# Side-chain swaps in a minibinder against a response regulator receiver domain

The surface this binder covers is mostly one exposed helix of the target, a response regulator receiver domain-containing protein from Pelagibacterium luteolum. Leucines and an isoleucine form a greasy patch at one end of that helix, while glutamates and serines make the rest polar and acidic.

Target sequence: MIRVLYVEDESLLAISVEEVMESEGYRVQLAHDGDEGLELASSFNPQIIVTDYMMPRLDGLSMVRKLREAGVTVPVIVTTAVPEESLSPELQEQYDIYLGKPFTDAEIIDALRRFNVTV

Starting binder, 67 residues: QPHRFFANMTRAEIMERLAEIRRRMESEAEYRVARSSSPEDVARAIYKFRVMFQQVEARMYRRMAAQ

Folding the sequences together gives this model.
């Protein structure tokens, strides 16, 4: 199964989206903030990261920047209600797919399937 | 093509999975209610749980119907 690290601080949304991904055969590890995401990226060894942007303390794109600096190159989906045009070019370099909130089950699965990840 | 991970689950197994998800979501909502300082926050927490769980429930029923 393809391993997905899902970083989302809204617990009910996280559980619902986790179920969608698991029903499609992904192995999902939840992280509830960016610091937990950094920690779990090394132990879970994800093949894809799905992360919210606006989170307290360490936001999702700053988390990704730190992972990139540590040599982690896995594909990243950012999920956020912040319009993509309002993100700086520097921030846009940190993700591969932008997924605006609210998103449907089909939209998150379609985004995941764009990556050619081998198990 | 639909992933087959849950496609072979029996109706009983699907209902058991749904009950587990309900329990997890209820626990999160109860935690939020216990920390709420206003009736509006309590109502919002209960409403959010109801909406989110109904979405999961509808999804599970659609999967059962597709079998």
């Amino acid at each position: 199964m393809i391993r997905v690290l899902y970083v989302e601080d809204e617990s009910l949304l996280a559980i619902s989206v986790e179920e969608v991904m698991e029903s499609e055969g992904y192995r999902v590890q939840l992280a509830h903030d960016g610091d937990e995401g950094l920690e779990l990226a090394s132990s879970f060894n994800p093949q894809i990261i799905v992360t919210d942007y606006m989170m307290p303390r360490l936001d999702g794109l700053s988390m990704v920047r730190k992972l990139r600096e540590a040599g982690v190159t896995v594909p990243v989906i950012v999920t956020t209600a912040v319009p993509e045009e309002s993100l700086s070019p520097e921030l846009q370099e940190q993700y591969d797919i932008y997924l605006g909130k609210p998103f449907t089950d089909a939209e998150i699965i379609d985004a995941l399937r764009r990556f050619n990840v081998t198990v | 093509q639909p992933h087959r991970f849950f496609a072979n689950m029996t109706r009983a197994e699907i209902m058991e999975r749904l009950a587990e998800i309900r329990r997890r979501m209820e626990s999160e909502a109860e935690y939020r209610v216990a920390r709420s300082s206003s009736p509006e926050d309590v109502a919002r927490a209960i409403y959010k749980f109801r909406v989110m769980f109904q979405q999961v429930e509808a999804r599970m029923y659609r999967r059962m119907a597709a079998q």

The binder lays two helices across target Leu12, Ile15, Ser16 and Glu19, and its N-terminal loop reaches target Ser23 and Gly25. All structures and binding effects here are computed, and only experiments could confirm them. Each mutant is compared with the parent, meaning the best design so far.

## 1. M25L and K48D

Together, M25L and K48D are predicted to destabilize the complex severely. In the parent, Met25 on the first helix rests against target Leu12, Ile15 and Ser16, and Lys48 on the second forms a salt bridge with target Glu10. Aspartate could repel that glutamate, but the mutant has no reliable pose and neither swap can be singled out here.

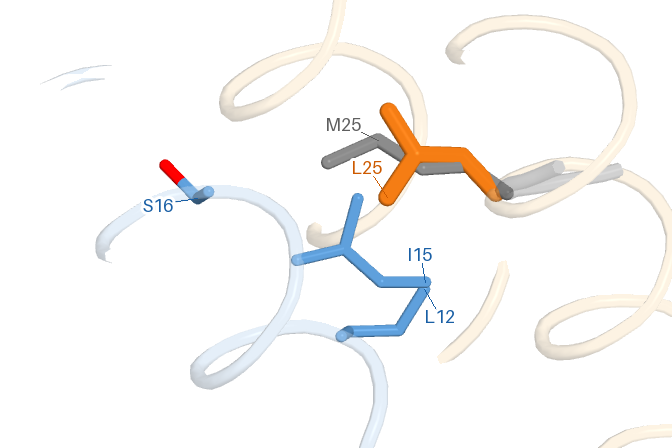
M25L beside target Leu12, Ile15 and Ser16, with the old side chain gray, the new one orange and target residues blue. Dashes in these pictures mark polar contacts in a single prediction; the discussion ignores those that don't recur across predictions.

## 2. E28A

With E28A, computed binding goes down. Binder Glu28, on the first helix, touches target Ser11 and hydrogen-bonds to it. Alanine has no side-chain oxygen to accept that bond, a plausible cause, although the mutant's placement is uncertain.

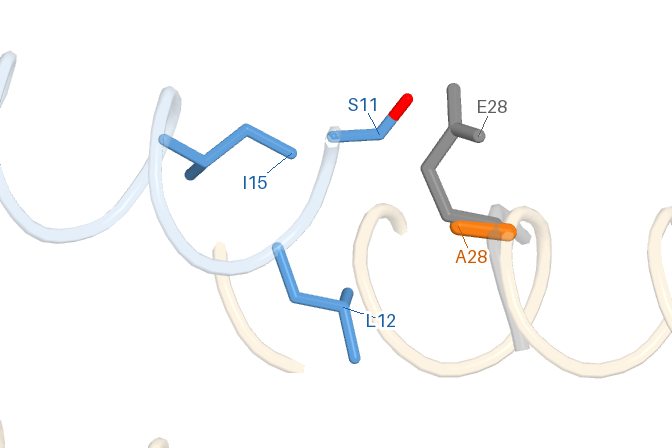
E28A laid onto the parent's pose near target Ser11, Leu12 and Ile15.

## 3. F5Y and F49H

Predicted binding is reduced by F5Y plus F49H. The binder's loop residue Phe5 lies against target Gly25, while Phe49 on its second helix only grazes target Leu12. Both swaps add polarity, which may make burial costlier, but there is no dependable mutant structure to show which matters.

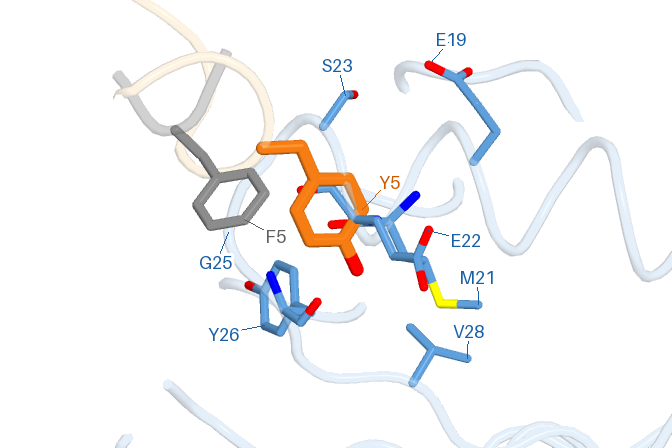
F5Y overlaid on the parent's pose, with target Glu22, Ser23, Gly25 and their neighbors.

## 4. R63Y

R63Y is predicted to destabilize the complex. Arg63, late in the binder's second helix, pairs with the charge of target Glu19 and hydrogen-bonds to target Ser23. Tyrosine gives up the charge, apparently without enough compensation in this parent, and its own contacts are unresolved.

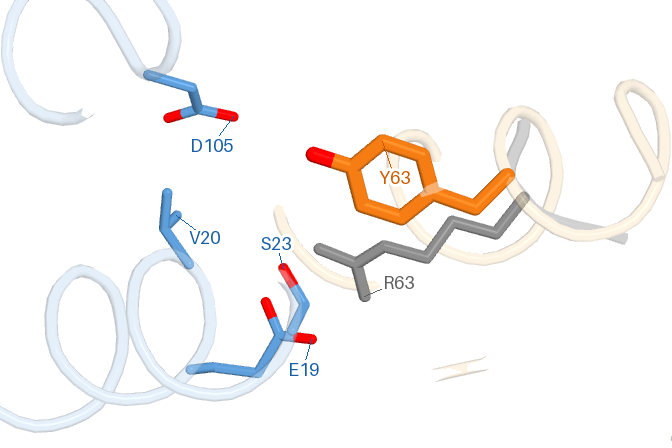
R63Y superimposed on the parent's pose by target Glu19, Val20, Ser23 and Asp105.

## 5. M25L and R59F

Combining M25L with R59F sends computed binding down. Binder Arg59 reaches from the second helix to form salt bridges with target Glu19 and Asp105 and a hydrogen bond with Ser16. Phenylalanine can supply none of these. However, the Met25 packing site changes too, and no trustworthy pose emerges to separate the effects.

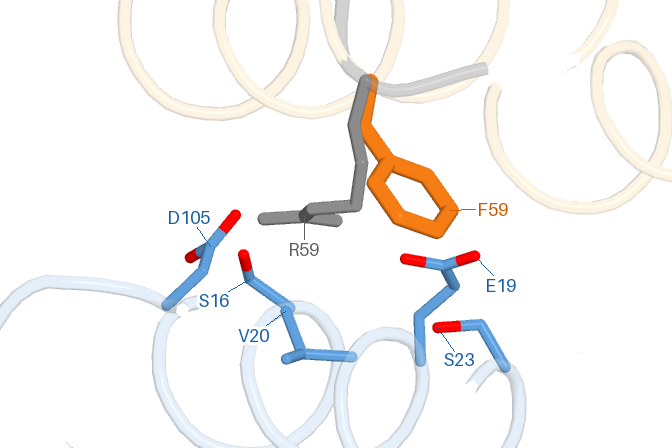
R59F laid onto the parent's pose among target Ser16, Glu19, Val20 and Asp105.

## 6. M25L

With M25L alone, predicted binding is sharply reduced, and the binder no longer settles into a clear position. Leucine is hydrophobic like methionine, so shape is the likely issue: a flexible, unbranched chain may fit across target Leu12, Ile15 and Ser16 where a shorter, forked one cannot. This swap could account for mutant 1 without any contribution from K48D.

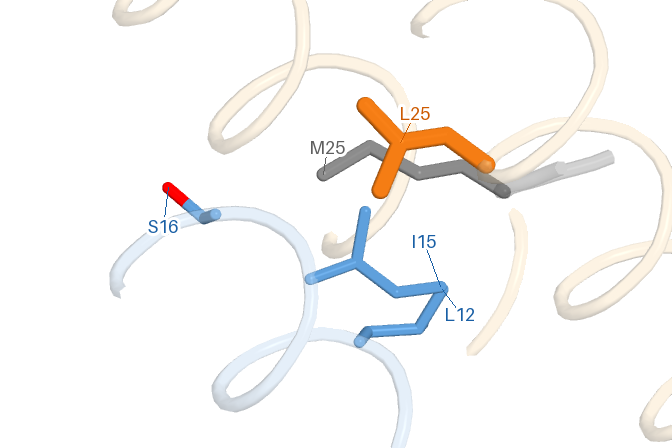
M25L with target Leu12, Ile15 and Ser16.

## 7. V56A

Computed binding drops with V56A. Val56, on the binder's second helix, sits against target Ser16. Trimming it to a methyl group probably leaves a gap in the middle of the interface, though the modelled complex is too uncertain to confirm that.

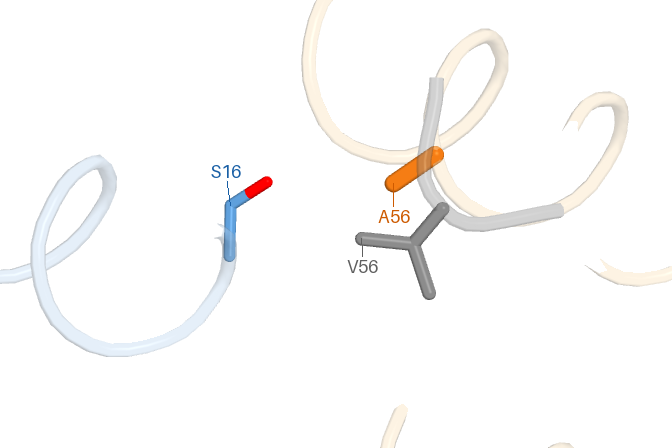
V56A overlaid on the parent's pose next to target Ser16.

## 8. R17P

R17P is predicted to destabilize the complex badly. Binder Arg17 forms a salt bridge with target Glu22 from within the first helix. Proline removes the charge and also lacks the backbone NH that a helix uses for hydrogen bonding. Either could explain why no convincing bound arrangement is found.

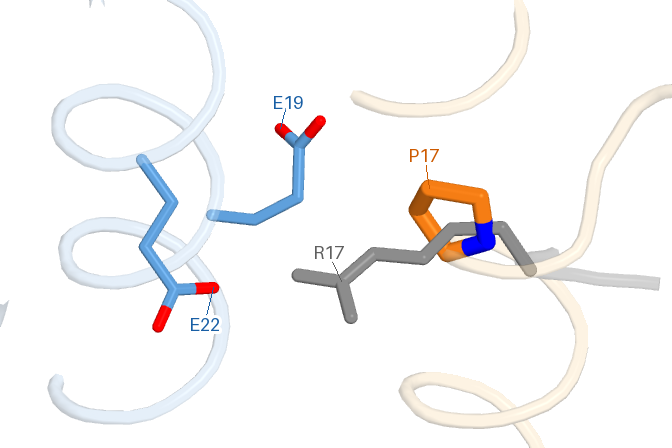
R17P superimposed on the parent's pose near target Glu19 and Glu22.

## 9. F5P and M25L

Pairing F5P with M25L makes computed binding fall steeply. The binder loses the aromatic ring that lies on target Gly25, and its new contacts cannot be assigned. Since M25L is very damaging alone, this says little about proline in the loop.

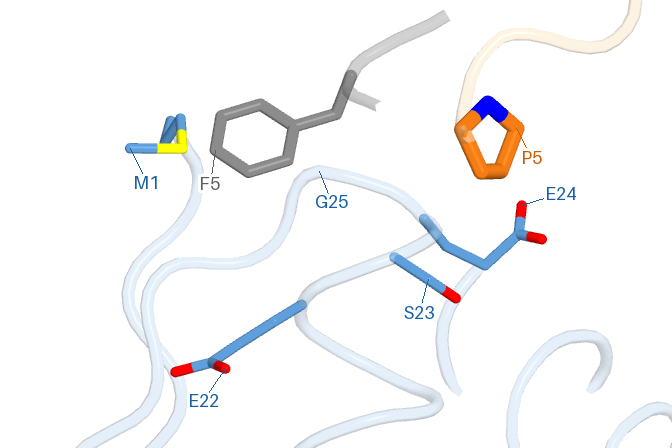
F5P laid onto the parent's pose near target Ser23, Glu24 and Gly25.

## 10. E28F

For E28F, predicted binding is reduced, with no well-defined pose. Both a small and a large nonpolar replacement now fall short of binder Glu28, suggesting that its polarity or charge is useful beside target Ser11. The starting design is still the parent.

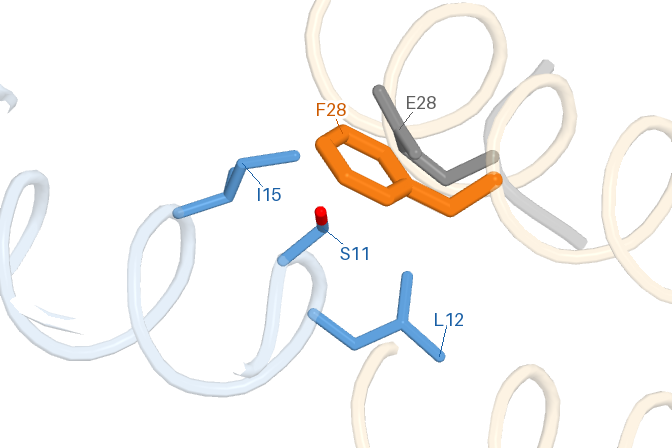
E28F overlaid on the parent's pose by target Ser11, Leu12 and Ile15.

## 11. H3D and F6Y

H3D with F6Y is predicted to stabilize the complex, and this mutant becomes the parent. In the binder's loop, Tyr6 keeps phenylalanine's contact with target Ser23 and adds a hydrogen bond to target Glu19. Binder position 3 only brushes the target before and after, and Arg59 loses a hydrogen bond to target Ser16. The new hydroxyl is the more visible explanation, but this pair does not isolate it.

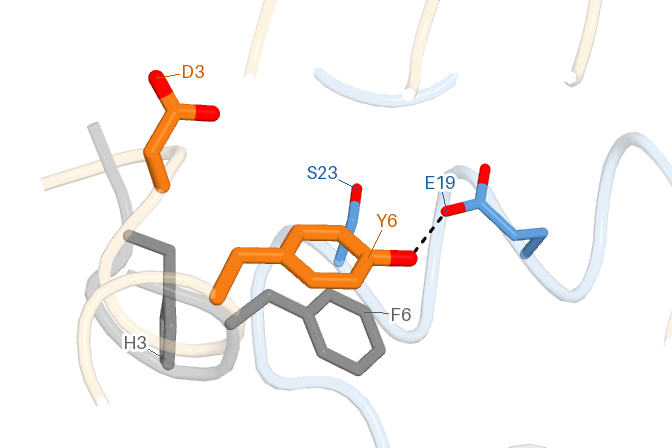
H3D and F6Y near target Glu19 and Ser23, with the old binder laid onto the new pose.

## 12. M60F

Computed binding goes up substantially with M60F, which is carried forward. Met60, on the binder's second helix, hardly reaches target Glu19 in the parent, whereas Phe60 packs against it. A broad, rigid ring may cover the glutamate's methylene groups better, since even charged residues offer nonpolar surface. Binder Arg59 also shifts its hydrogen bond from the backbone of target Ser16 to the side chain.

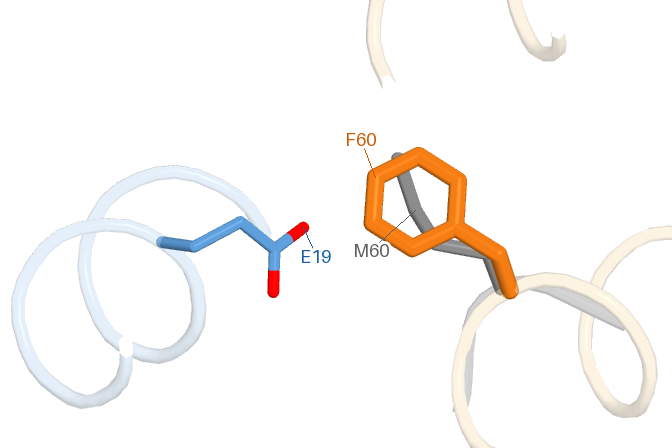
M60F beside target Glu19.

## 13. Y6L

Y6L reduces predicted binding. Binder Tyr6 hydrogen-bonds to target Glu19 and leans on Ser23, while leucine makes no lasting target contact. Added packing between binder Lys48 and target Leu12 does not make up the difference. Position 6 seems to benefit from the ring's reach and its hydroxyl.

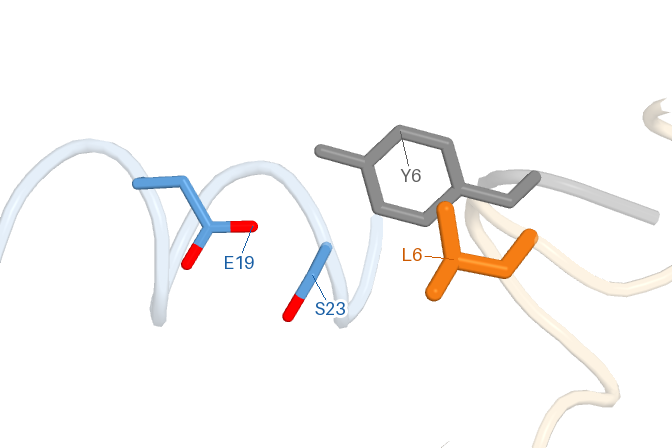
Y6L with target Glu19 and Ser23.

## 14. Q1N and M25L

Q1N plus M25L is predicted to destabilize the complex greatly, leaving the binding geometry undetermined. Binder Gln1 only skims target Glu24 in this parent. Given mutant 6, disturbed packing on target Leu12, Ile15 and Ser16 is the likelier cause.

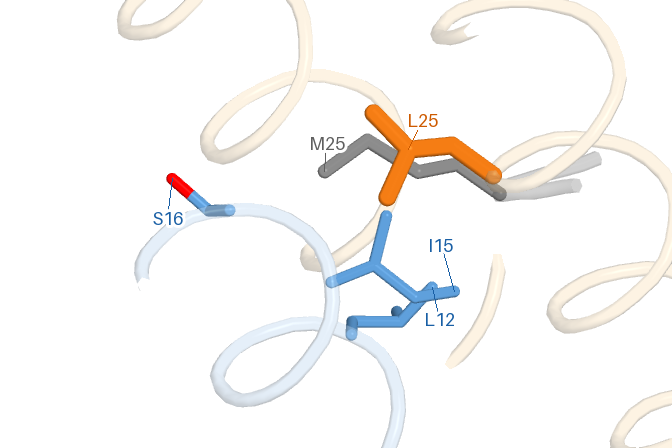
M25L against target Leu12, Ile15 and Ser16.

## 15. M25A, V56N and F60H

With M25A, V56N and F60H together, computed binding plunges. Alanine shortens the side chain covering target Leu12 and Ile15, asparagine replaces a nonpolar contact with target Ser16, and histidine offers target Glu19 a smaller, more polar ring. Any of these could weaken packing, and the mutant yields no credible pose to tell them apart.

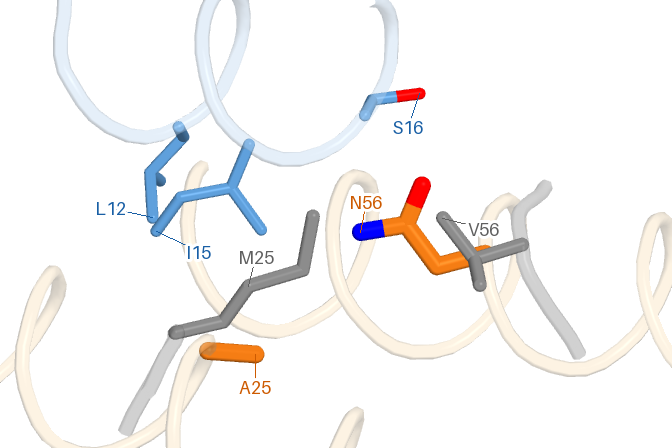
M25A and V56N laid onto the parent's pose by target Leu12, Ile15 and Ser16.

## 16. F5P, F49Y and R63Y

Predicted binding is improved by F5P, F49Y and R63Y, and all three enter the parent. Binder Phe5 had contacted target Glu22 and Ser23; Pro5 lies on Glu24 and Gly25 instead, and the backbone hydrogen bond with target Ser23 passes to binder Tyr6. Binder Gln1 gains a hydrogen bond to the backbone of target Val28, and binder Pro2 meets target Glu22.

On the binder's second helix, Tyr63 replaces arginine's salt bridge with packing and hydrogen bonds to target Glu19 and Ser23, while position 49 stays marginal. R63Y alone lowered computed binding in mutant 4, so either its value depends on its neighbors or the other swaps outweigh its cost.

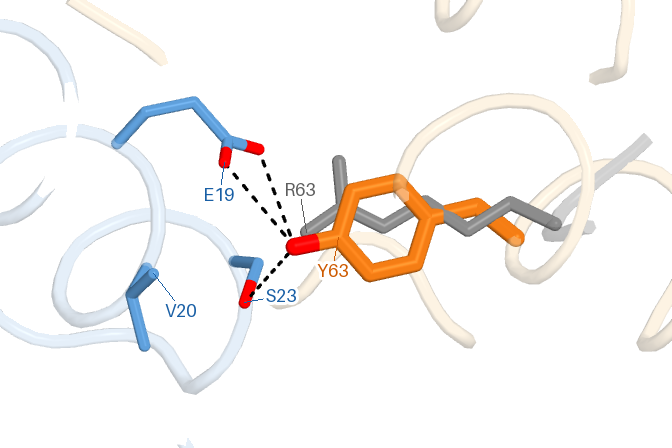
R63Y beside target Glu19, Val20 and Ser23.

## 17. K48S

K48S leaves predicted binding essentially unchanged, and the parent keeps lysine. Serine loses the salt bridge to target Glu10 and most of the contact with Leu12, but binder Arg32 now pairs with that glutamate. This substitute partner may explain why the swap is tolerated.

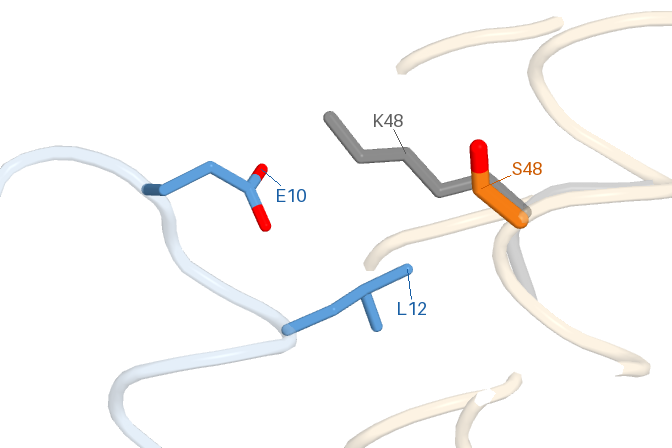
K48S near target Glu10 and Leu12.

## 18. Q1N, R17K and K48S

Computed binding goes down with Q1N, R17K and K48S. Binder Asn1 loses glutamine's contacts with target Glu22, Arg27 and Val28, and binder Lys17 and Pro2 both fail to hold target Glu22. Binder Arg32 again takes over at target Glu10. As K48S is about neutral alone, the shorter side chains at positions 1 and 17 are the likelier causes, despite their conserved chemistry.

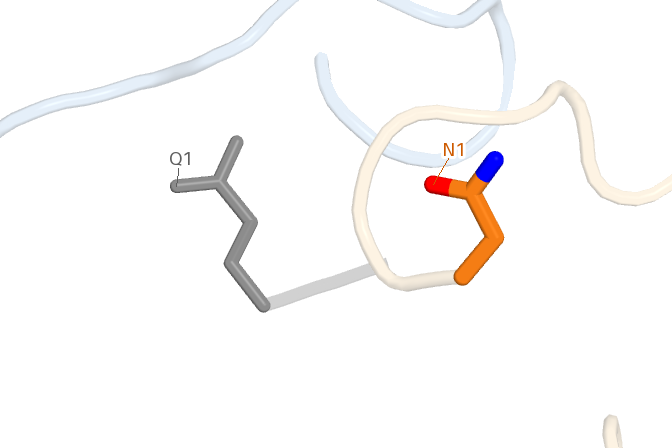
Q1N with the old binder laid onto the new pose and no target residue close enough to draw.

## What this target wants from a binder

The best design is mutant 16, which carries H3D, F5P, F6Y, F49Y, M60F and R63Y. Its predicted binding is much improved over the start, and its interface is modelled with confidence.

Final sequence: QPDRPYANMTRAEIMERLAEIRRRMESEAEYRVARSSSPEDVARAIYKYRVMFQQVEARFYRYMAAQ

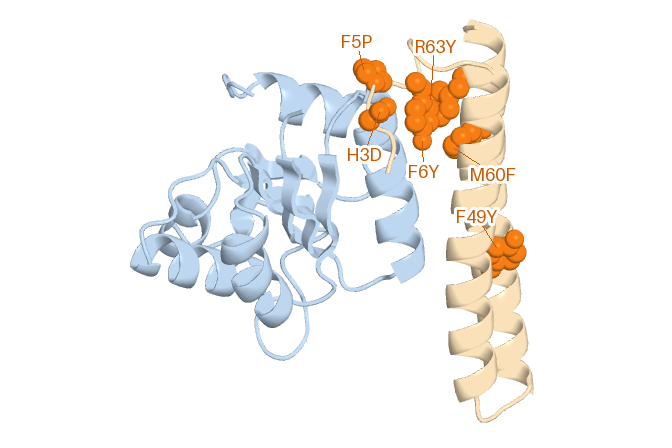
The final complex, with the target pale blue, the binder pale orange and side chains that differ from the start as orange spheres.

At the hydrophobic end, the predictions favor an unbranched methionine at binder position 25 over target Leu12 and Ile15, flanked by nonpolar Val56 and polar Glu28. Binder Ile21, Arg24 and Met52 also contact the target helix but remain untested.

Around target Glu19, they favor aromatic binder residues: Phe60 for packing and Tyr6 for both packing and hydrogen bonding. Tyr63 and Pro5 are supported only as part of a combination. Binder Arg17 and Arg59 supply long, positive side chains for the target's acids, whereas Lys48 looks replaceable when Arg32 can step in.

The predictions argue most strongly against leucine at binder position 25 and proline at 17. They also disfavor alanine at 56, leucine at 6 and nonpolar residues at 28. Even a conservative-looking swap deserves a check of its shape and reach against this surface.